Nanobody design against a bacterial AraC family transcriptional regulator

Target, a bacterial AraC family transcriptional regulator (possibly one domain of it): MSAELLIAERFALDDLSFVEMVVWQLEAPVAGCEHALKYRLAYVIEGRCVVRYDNEAGKGDHRHIGGREMQYTFRSLDALQIDFWSDVSEREARK

Starting nanobody, numbered sequentially along the chain: QVQLVESGGGLVQPGRSLRLSCAASGYGGRIYVMAWYRQAPGKQRELVASITIFGATDYADSVKGRFTISRDNGKNTVYLQMNSLKPEDTAVYYCNVFASNYWGQGTQVTVSS

Computed backbone of the complex, before any changes:
């Protein structure tokens, strides 16, 4: 089974924070999902991951805000990016 | 103070185009997500299109293929190009900076023969 890397980016937001985004296209659905995009999007402040979107095998699509994990309803790669950056915006507004 | 100023609305015939603009000011930081919403009389406000600072976009199904969202990051300005307009697109259009509860007065779009 082969996978295609669609996104592999790291963006510094300032001296203390960055975003990292990795997305793979699989040939079959990710375990626990109805779609074939495997991803990890992370927003890190001072070495601490404060927002994360990922999908682990068997657990489906997840969103982590601070220390809370919750299910995420996947719609598309574009929607995923909008949702992730929206959470980043909210955490940035709290700074 | 955050200020959102929408413009570009008007009365047009079905099938025509309009381009909306919205300038955001007074926001104390980088604006990562901007969006267009619309509200028709008697309806709830609905999301039309969103765009990230890096160009990822999402659209309501009702406008896909007809509307295009874009932004100018240097001006904190978002645009909505609305092609092939239908009477169902009639609404007040608002822009919004995500994580903001601030709304401007909006701009009226009316599509009528």
């Amino acid at each position: 089974m082969s996978a295609e890397l669609l996104i592999a980016e790291r963006f510094a937001l300032d001296d203390l924070s960055f975003v990292e985004m990795v997305v793979w296209q699989l040939e079959a659905p990710v375990a626990g999902c109805e779609h074939a995009l495997k991803y990890r999007l992370a927003y890190v402040i001072e070495g601490r991951c404060v927002v994360r979107y990922d999908n682990e095998a068997g657990k489906g699509d997840h969103r982590h805000i601070g220390g809370r994990e919750m299910q995420y309803t996947f719609r598309s790669l574009d929607a995923l990016q909008i949702d992730f950056w929206s959470d980043v915006s909210e955490r940035e507004a709290r700074k | 103070q955050v200020q959102l100023v929408e413009s570009g609305g008007g009365l047009v015939q079905p099938g025509r185009s309009l381009r909306l603009s919205c300038a955001a000011s007074g926001y104390g930081g980088r604006i990562y997500v901007m969006a267009w919403y619309r509200q028709a009389p008697g309806k709830q406000r609905e999301l039309v299109a969103s765009i990230t600072i890096f160009g990822a976009t999402d659209y309501a199904d009702s406008v896909k293929g007809r509307f295009t969202i874009s932004r100018d990051n240097g001006k904190n300005t978002v645009y909505l190009q609305m092609n092939s307009l239908k009477p169902e697109d009639t609404a007040v259009y608002y822009c919004n900076v995500f994580a903001s509860n601030y709304w401007g007065q909006g701009t009226q779009v009316t599509v009528s023969s």

All structures here are predicted, and each change in binding is a computational model's assessment of them, not a measurement.

Variant 1. The swap V97→G ranks higher than the starting nanobody. Neither valine nor glycine at this CDR3 position makes a lasting contact with the target, so direct contacts do not explain the gain. Glycine may let the loop settle into a more suitable shape. This variant becomes the working design.

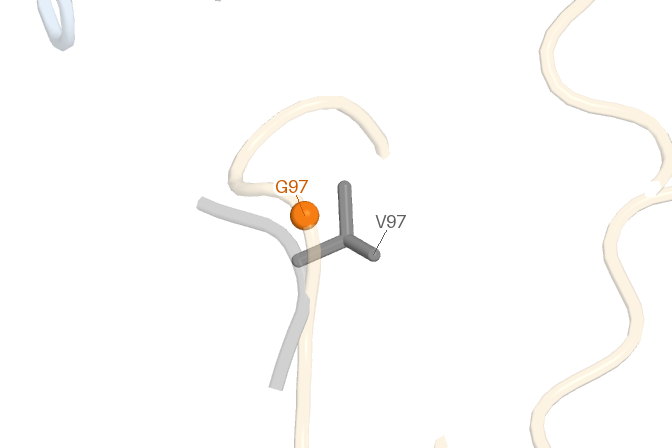
V97→G, with the old side chain in gray and the new in orange; target residues, blue in close-ups, are too distant to be drawn here. Only one of the repeated predictions is pictured each time, with dashes for its possible hydrogen bonds; the text counts only contacts that most of the models share.

Variant 2. R30→Y, in CDR1, is predicted to bind more weakly than the working design. Arginine hydrogen-bonds to the backbone of target L13, whereas tyrosine rests against the nearby strand residue F11. Binder D58 also loses touch with target A79. The new aromatic contact apparently does not repay these losses, and R30 stays.

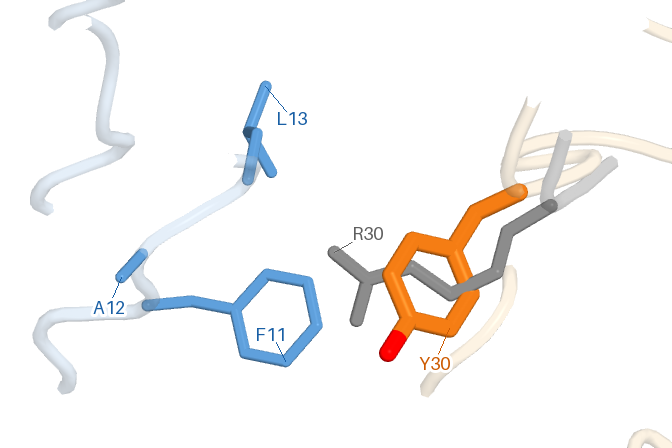
R30→Y beside target F11, A12 and L13.

Variant 3. With D58→E in CDR2, predicted binding is essentially unchanged. Both acids form a salt bridge with target R75 and lie against A79. The longer glutamate also comes near the like charge of target D83, which may offset any benefit of its reach. The working design keeps D58.

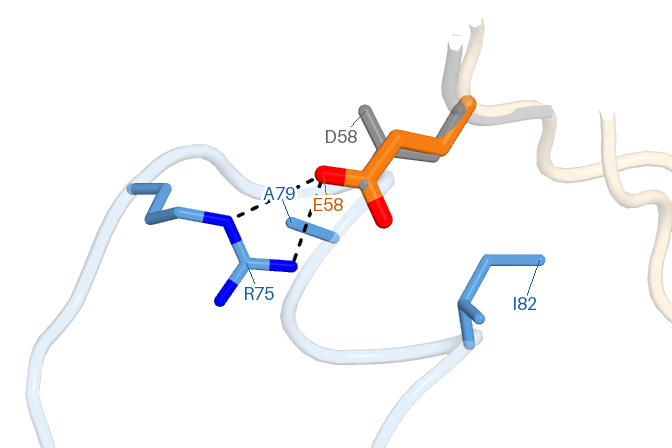
D58→E with target R75, A79 and I82.

Variant 4. Y32→K is expected to reduce affinity greatly. The CDR1 tyrosine lies against target L13, W85 and E92, spanning a strand and a helix, and with lysine the nanobody cannot be placed reliably. Although lysine could in principle pair with E92, a flexible, charged chain seems a poor substitute for a ring beside leucine and tryptophan.

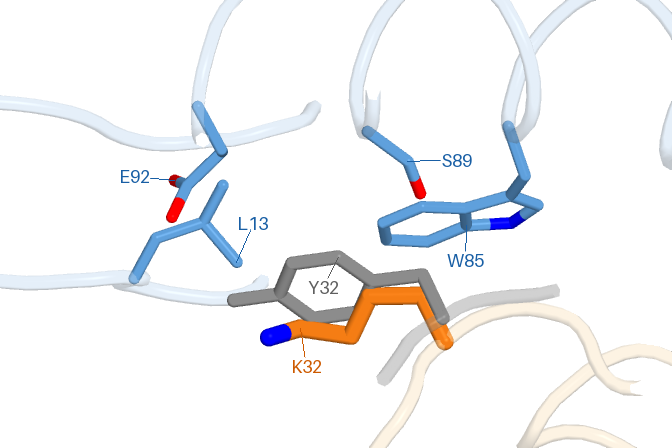
Y32→K among target L13, W85, S89 and E92.

Variant 5. F54→R, in CDR2, ranks far lower than the working design. Phenylalanine sits against two aromatic target residues, F11 and W85, while the arginine variant has no dependable binding geometry. The likely cost is breaking up this cluster of rings and bringing a charge onto a nonpolar patch.

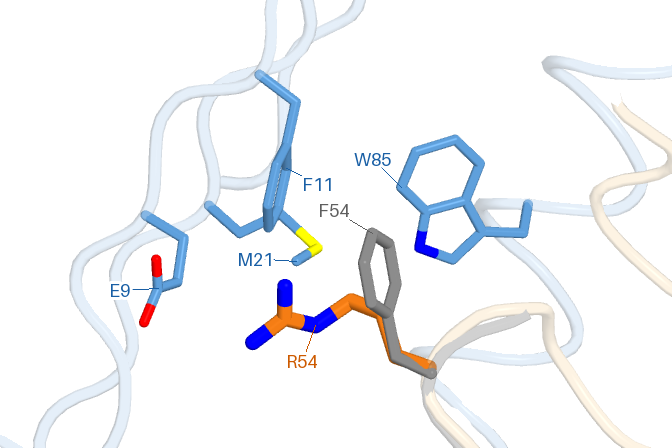
F54→R, laid onto the working design's pose, with target E9, F11, M21 and W85.

Variant 6. A99→V is inferior by the score. Alanine at this CDR3 position only grazes target A93, and valine does no more, while binder T52 loses its contact with target Q81. The branched side chain adds no contact and may nudge the nanobody out of register elsewhere. A99 stays.

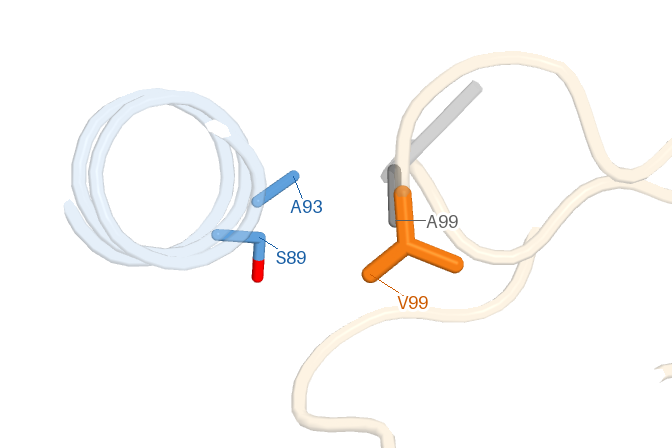
A99→V near target S89 and A93.

Variant 7. Predicted binding is much weaker with F54→W. Where phenylalanine meets target F11 and W85, tryptophan leaves the whole complex uncertain. Aromatic character alone is evidently not enough at this position, and the larger double ring may not fit the available space.

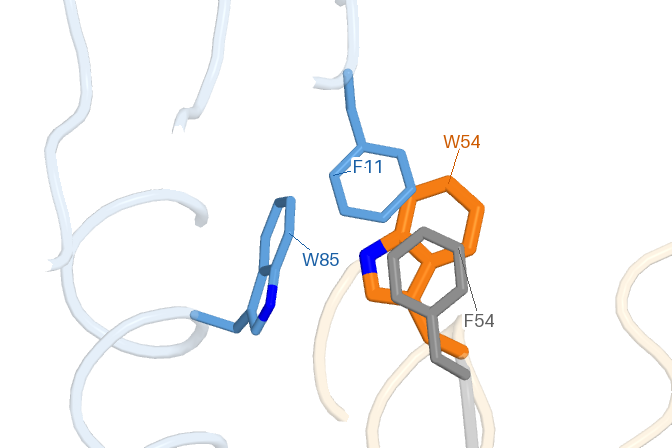
F54→W next to target F11 and W85.

Variant 8. Y32→M is predicted to bind far more weakly. The tyrosine's contacts with target L13, W85 and E92 give way to an arrangement too uncertain to interpret. Methionine is neutral and hydrophobic, so charge alone probably does not account for the lysine result; both swaps remove a broad, flat ring.

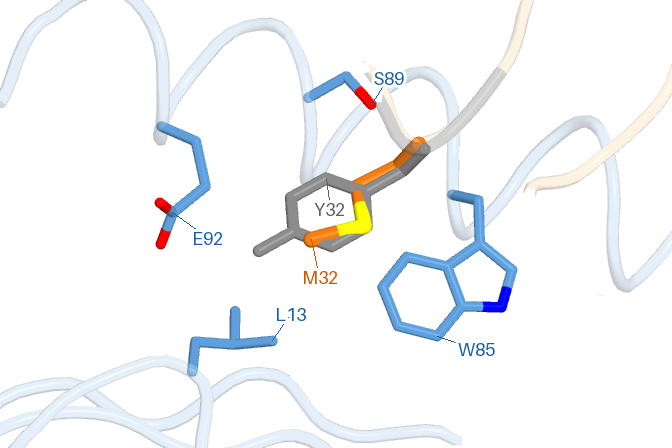
Y32→M with target L13, W85, S89 and E92.

Variant 9. Together, R30→L, Y32→P, V33→T and A99→G rank far lower. In the working design, R30 bonds to the backbone of target L13, Y32 and V33 both lean on target W85, and A99 brushes target A93. No credible complex emerges after the swaps. Disruption of CDR1 is a plausible cause, but no single swap can be blamed.

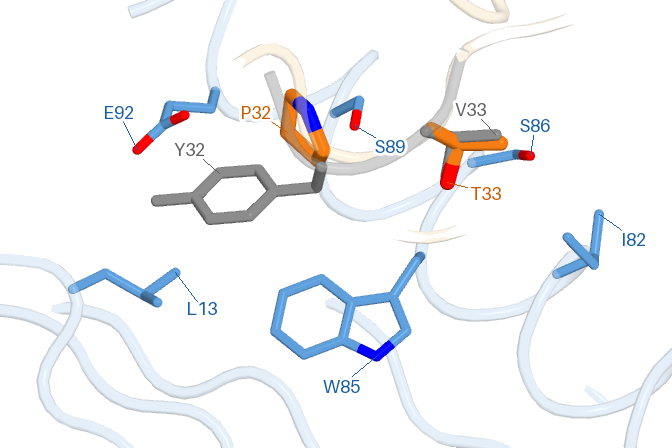
Y32→P and V33→T, laid onto the working design's pose, with target L13, I82, W85, S86, S89 and E92.

Variant 10. I51→P is expected to reduce affinity sharply. Isoleucine makes only glancing contact with target I82, yet the proline variant cannot be positioned with confidence. Proline lacks an amide hydrogen and restricts the backbone, so it may distort the CDR2 segment that presents binder S50 and T52 to the target.

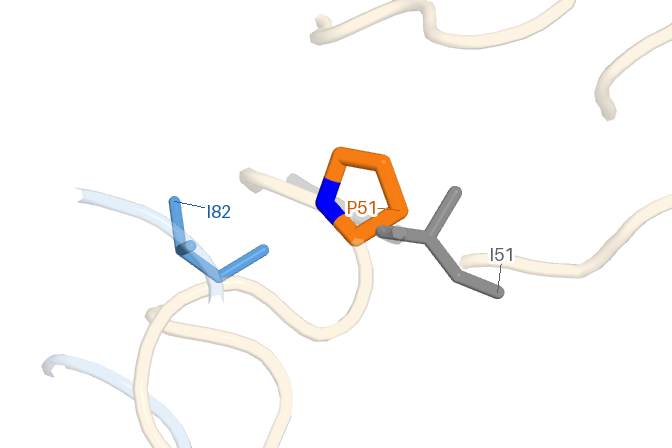
I51→P, overlaid on the working design's pose, beside target I82.

Variant 11. Y32→I is far inferior by the score. With isoleucine in place of the ring that covers target L13, W85 and E92, the model finds no trustworthy placement. A branched aliphatic group serves no better than methionine, suggesting that shape matters here beyond simple hydrophobicity.

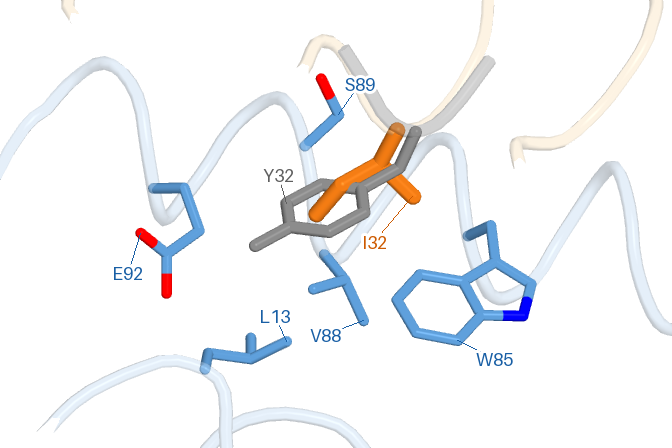
Y32→I among target L13, W85, V88, S89 and E92.

Variant 12. The combination Y32→Q, S50→A, A56→P and F98→A gives much weaker predicted binding. It alters contacts in every CDR: Y32 with target L13, W85 and E92, S50 with target I82, A56 with target D78 and Q81, and F98 with target S86. The resulting geometry is unreliable. Losing the ring at position 32 could suffice, though the effects cannot be separated.

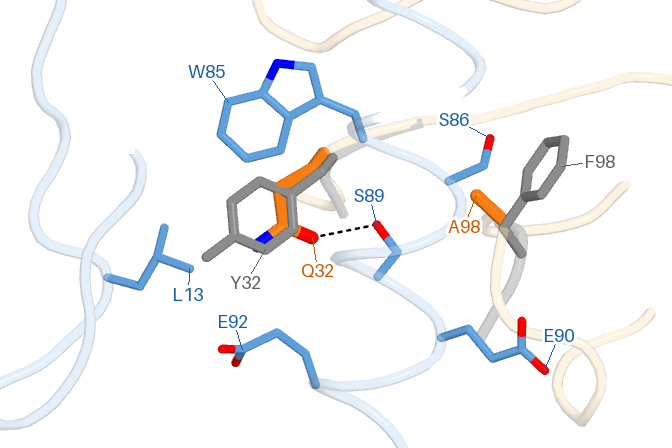
Y32→Q and F98→A with target L13, W85, S86, S89, E90 and E92.

Variant 13. F98→P is predicted to bind more tightly. Phenylalanine rests on target S86, whereas the proline variant makes a backbone hydrogen bond to target S89. Nearby, binder S100 gains hydrogen bonds to target E90, including through the backbone. Proline may hold CDR3 in a shape that suits this polar stretch of helix, outweighing the lost contacts of binder T52 with target Q81 and binder D58 with target A79. The working design now carries G97 and P98.

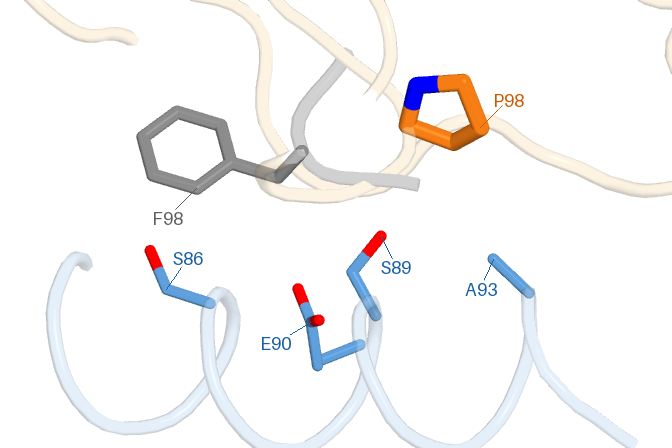
F98→P alongside target S86, S89, E90 and A93.

Variant 14. R30→L, Y32→H, A99→P and N101→Q together rank far lower, and the nanobody docks differently. Position 30 trades a hydrogen bond to the backbone of target A12 for a faint touch on I82. H32 keeps target W85 but meets F11 and M21 instead of L13, position 99 moves from target E90 to E9, and the previously unengaged position 101 bonds to target Q81. These contacts reflect a shifted binding mode and say little about any one swap.

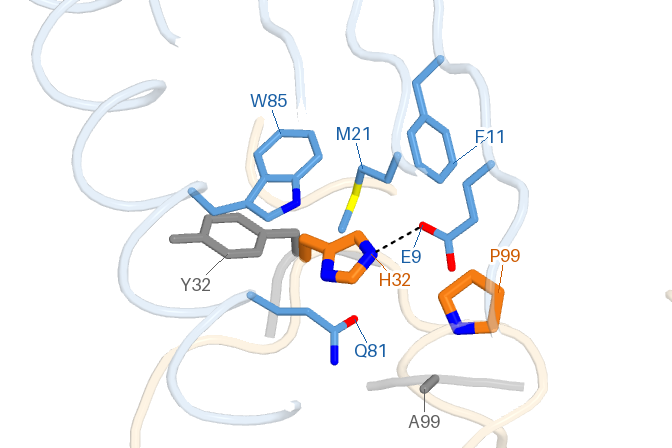
Y32→H and A99→P, with the old binder laid onto the new pose, near target E9, F11, M21, Q81 and W85.

Variant 15. The set Y27→N, R30→F, F54→Y and Y102→W is expected to reduce affinity substantially. Position 27 lets go of target A93, position 102 loses its slight touch there, and position 30 no longer bonds to the backbone of target A12. Y54 keeps target F11 but not W85, and the bonds from binder S100 to target E90 vanish. New contacts of binder Y32 with target E92 and binder P98 with target S86 apparently cannot offset such widespread losses.

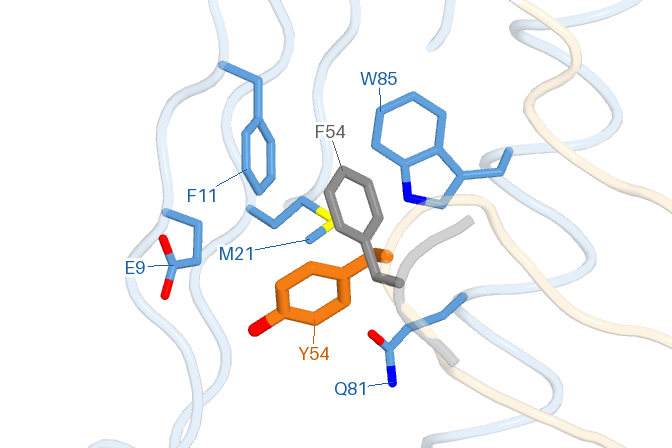
F54→Y with target E9, F11, M21, Q81 and W85.

Variant 16. Predicted binding is weaker with S50→D. Both residues touch target I82. Binder Y32 gains packing and a hydrogen bond with target E92, and binder T52 regains target Q81, but binder S100 loses its hydrogen bonds to target E90. That loss, or the cost of placing a carboxylate against isoleucine on an already acidic helix, may explain the result. S50 stays.

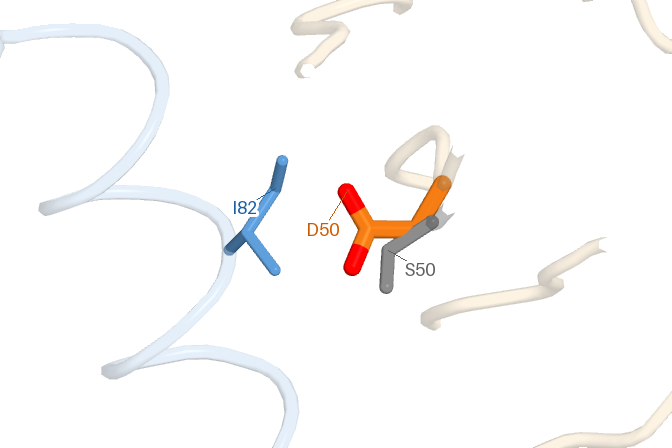
S50→D against target I82.

Variant 17. Y32→W, A56→V, D58→E and S100→A are together expected to enhance affinity. W32 keeps target L13 and W85, extends to S89 and E92, and hydrogen-bonds to E92. V56 still meets target D78 and Q81, while E58 holds the salt bridge to target R75 and picks up A79, despite approaching D83. A100 retains only the backbone bond to target E90, and binder V33 gains target S86. The indole's broad face and NH donor offer an attractive explanation, but no variant isolates that swap, and D58→E alone is neutral in variant 3. All four enter the working design.

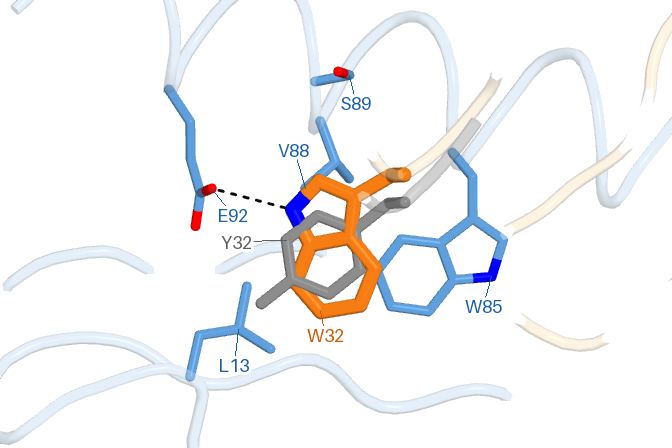
Y32→W among target L13, W85, V88, S89 and E92.

Variant 18. T52→W, F54→L, V56→I and P98→S are jointly far inferior by the score. In the working design, T52 touches target I82 and W85, F54 meets target W85, V56 meets target D78 and Q81, and P98 engages target S89 and A93. The variant yields no convincing complex. Crowding at position 52, loss of the ring at 54 and a looser CDR3 are all possible causes.

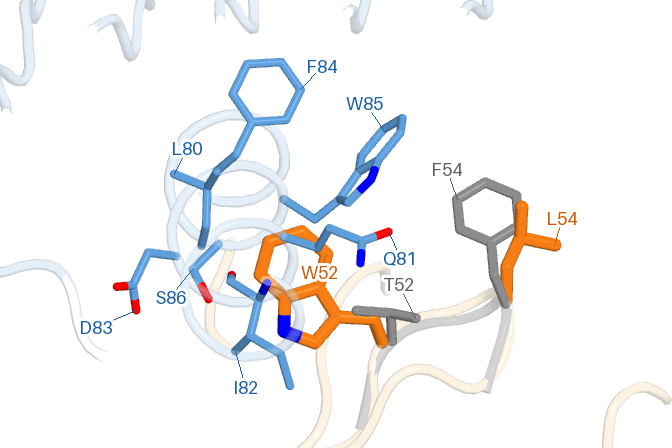
T52→W and F54→L, laid onto the working design's pose, along target L80 to S86.

Variant 19. With Y27→H, R30→G, A99→P and Y102→H, the nanobody is predicted to bind much more weakly. Beforehand, R30 bonds to the backbone of target L13 and forms a salt bridge with target E92, A99 lies against target E90, and Y27 and, marginally, Y102 touch target A93. Afterwards the placement is too doubtful to read. Losing the arginine's polar links may contribute, but its share is unknown, and the swaps are dropped.

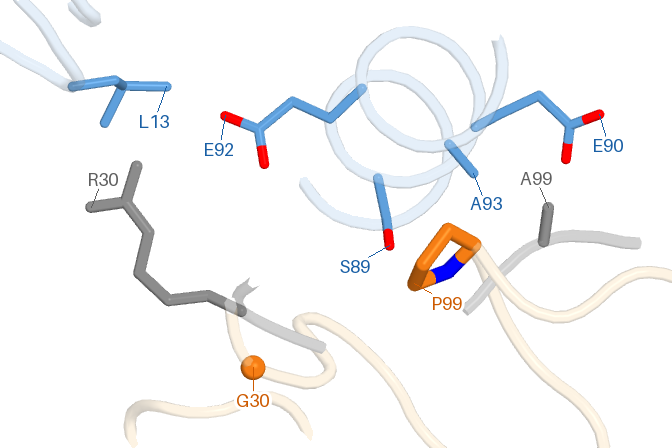
A99→P and R30→G, overlaid on the working design's pose, with target L13, S89, E90, E92 and A93.

The best design overall is variant 17, which carries Y32→W, A56→V, D58→E, V97→G, F98→P and S100→A. It ranks far higher than the starting nanobody, and its interface is predicted with confidence.

Final sequence: QVQLVESGGGLVQPGRSLRLSCAASGYGGRIWVMAWYRQAPGKQRELVASITIFGVTEYADSVKGRFTISRDNGKNTVYLQMNSLKPEDTAVYYCNGPAANYWGQGTQVTVSS

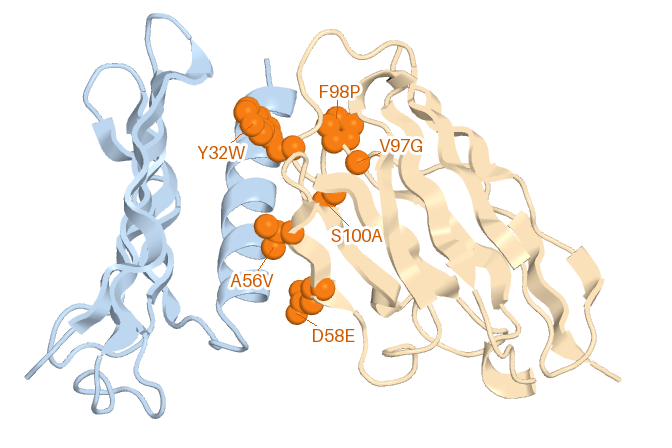
The final complex, with the target in pale blue, the binder in pale orange and side chains that differ from the start as orange spheres.

The predictions favor a binder that surrounds target W85, here with positions 32, 33, 52 and 54. Position 32 appears to need a large aromatic ring that also reaches target L13: tyrosine serves, and tryptophan features in the best combination. Position 54 does best with phenylalanine among the residues tried. Compact, uncharged side chains at 50, 52 and 56 cover target D78, Q81 and I82, although only position 50 is probed by a single swap.

Around this core, the predictions favor polar links: arginine at 30 for the target's strand backbone and E92, and either acid at 58 for target R75. In CDR3, backbone shape seems to count for more than bulk, with glycine at 97, proline at 98 and small residues at 99 and 100 following the target helix at S89, E90 and A93.

The swaps to avoid, by these predictions, are lysine or aliphatic residues at 32, arginine or tryptophan at 54, tyrosine at 30, aspartate at 50, valine at 99 and proline at 51.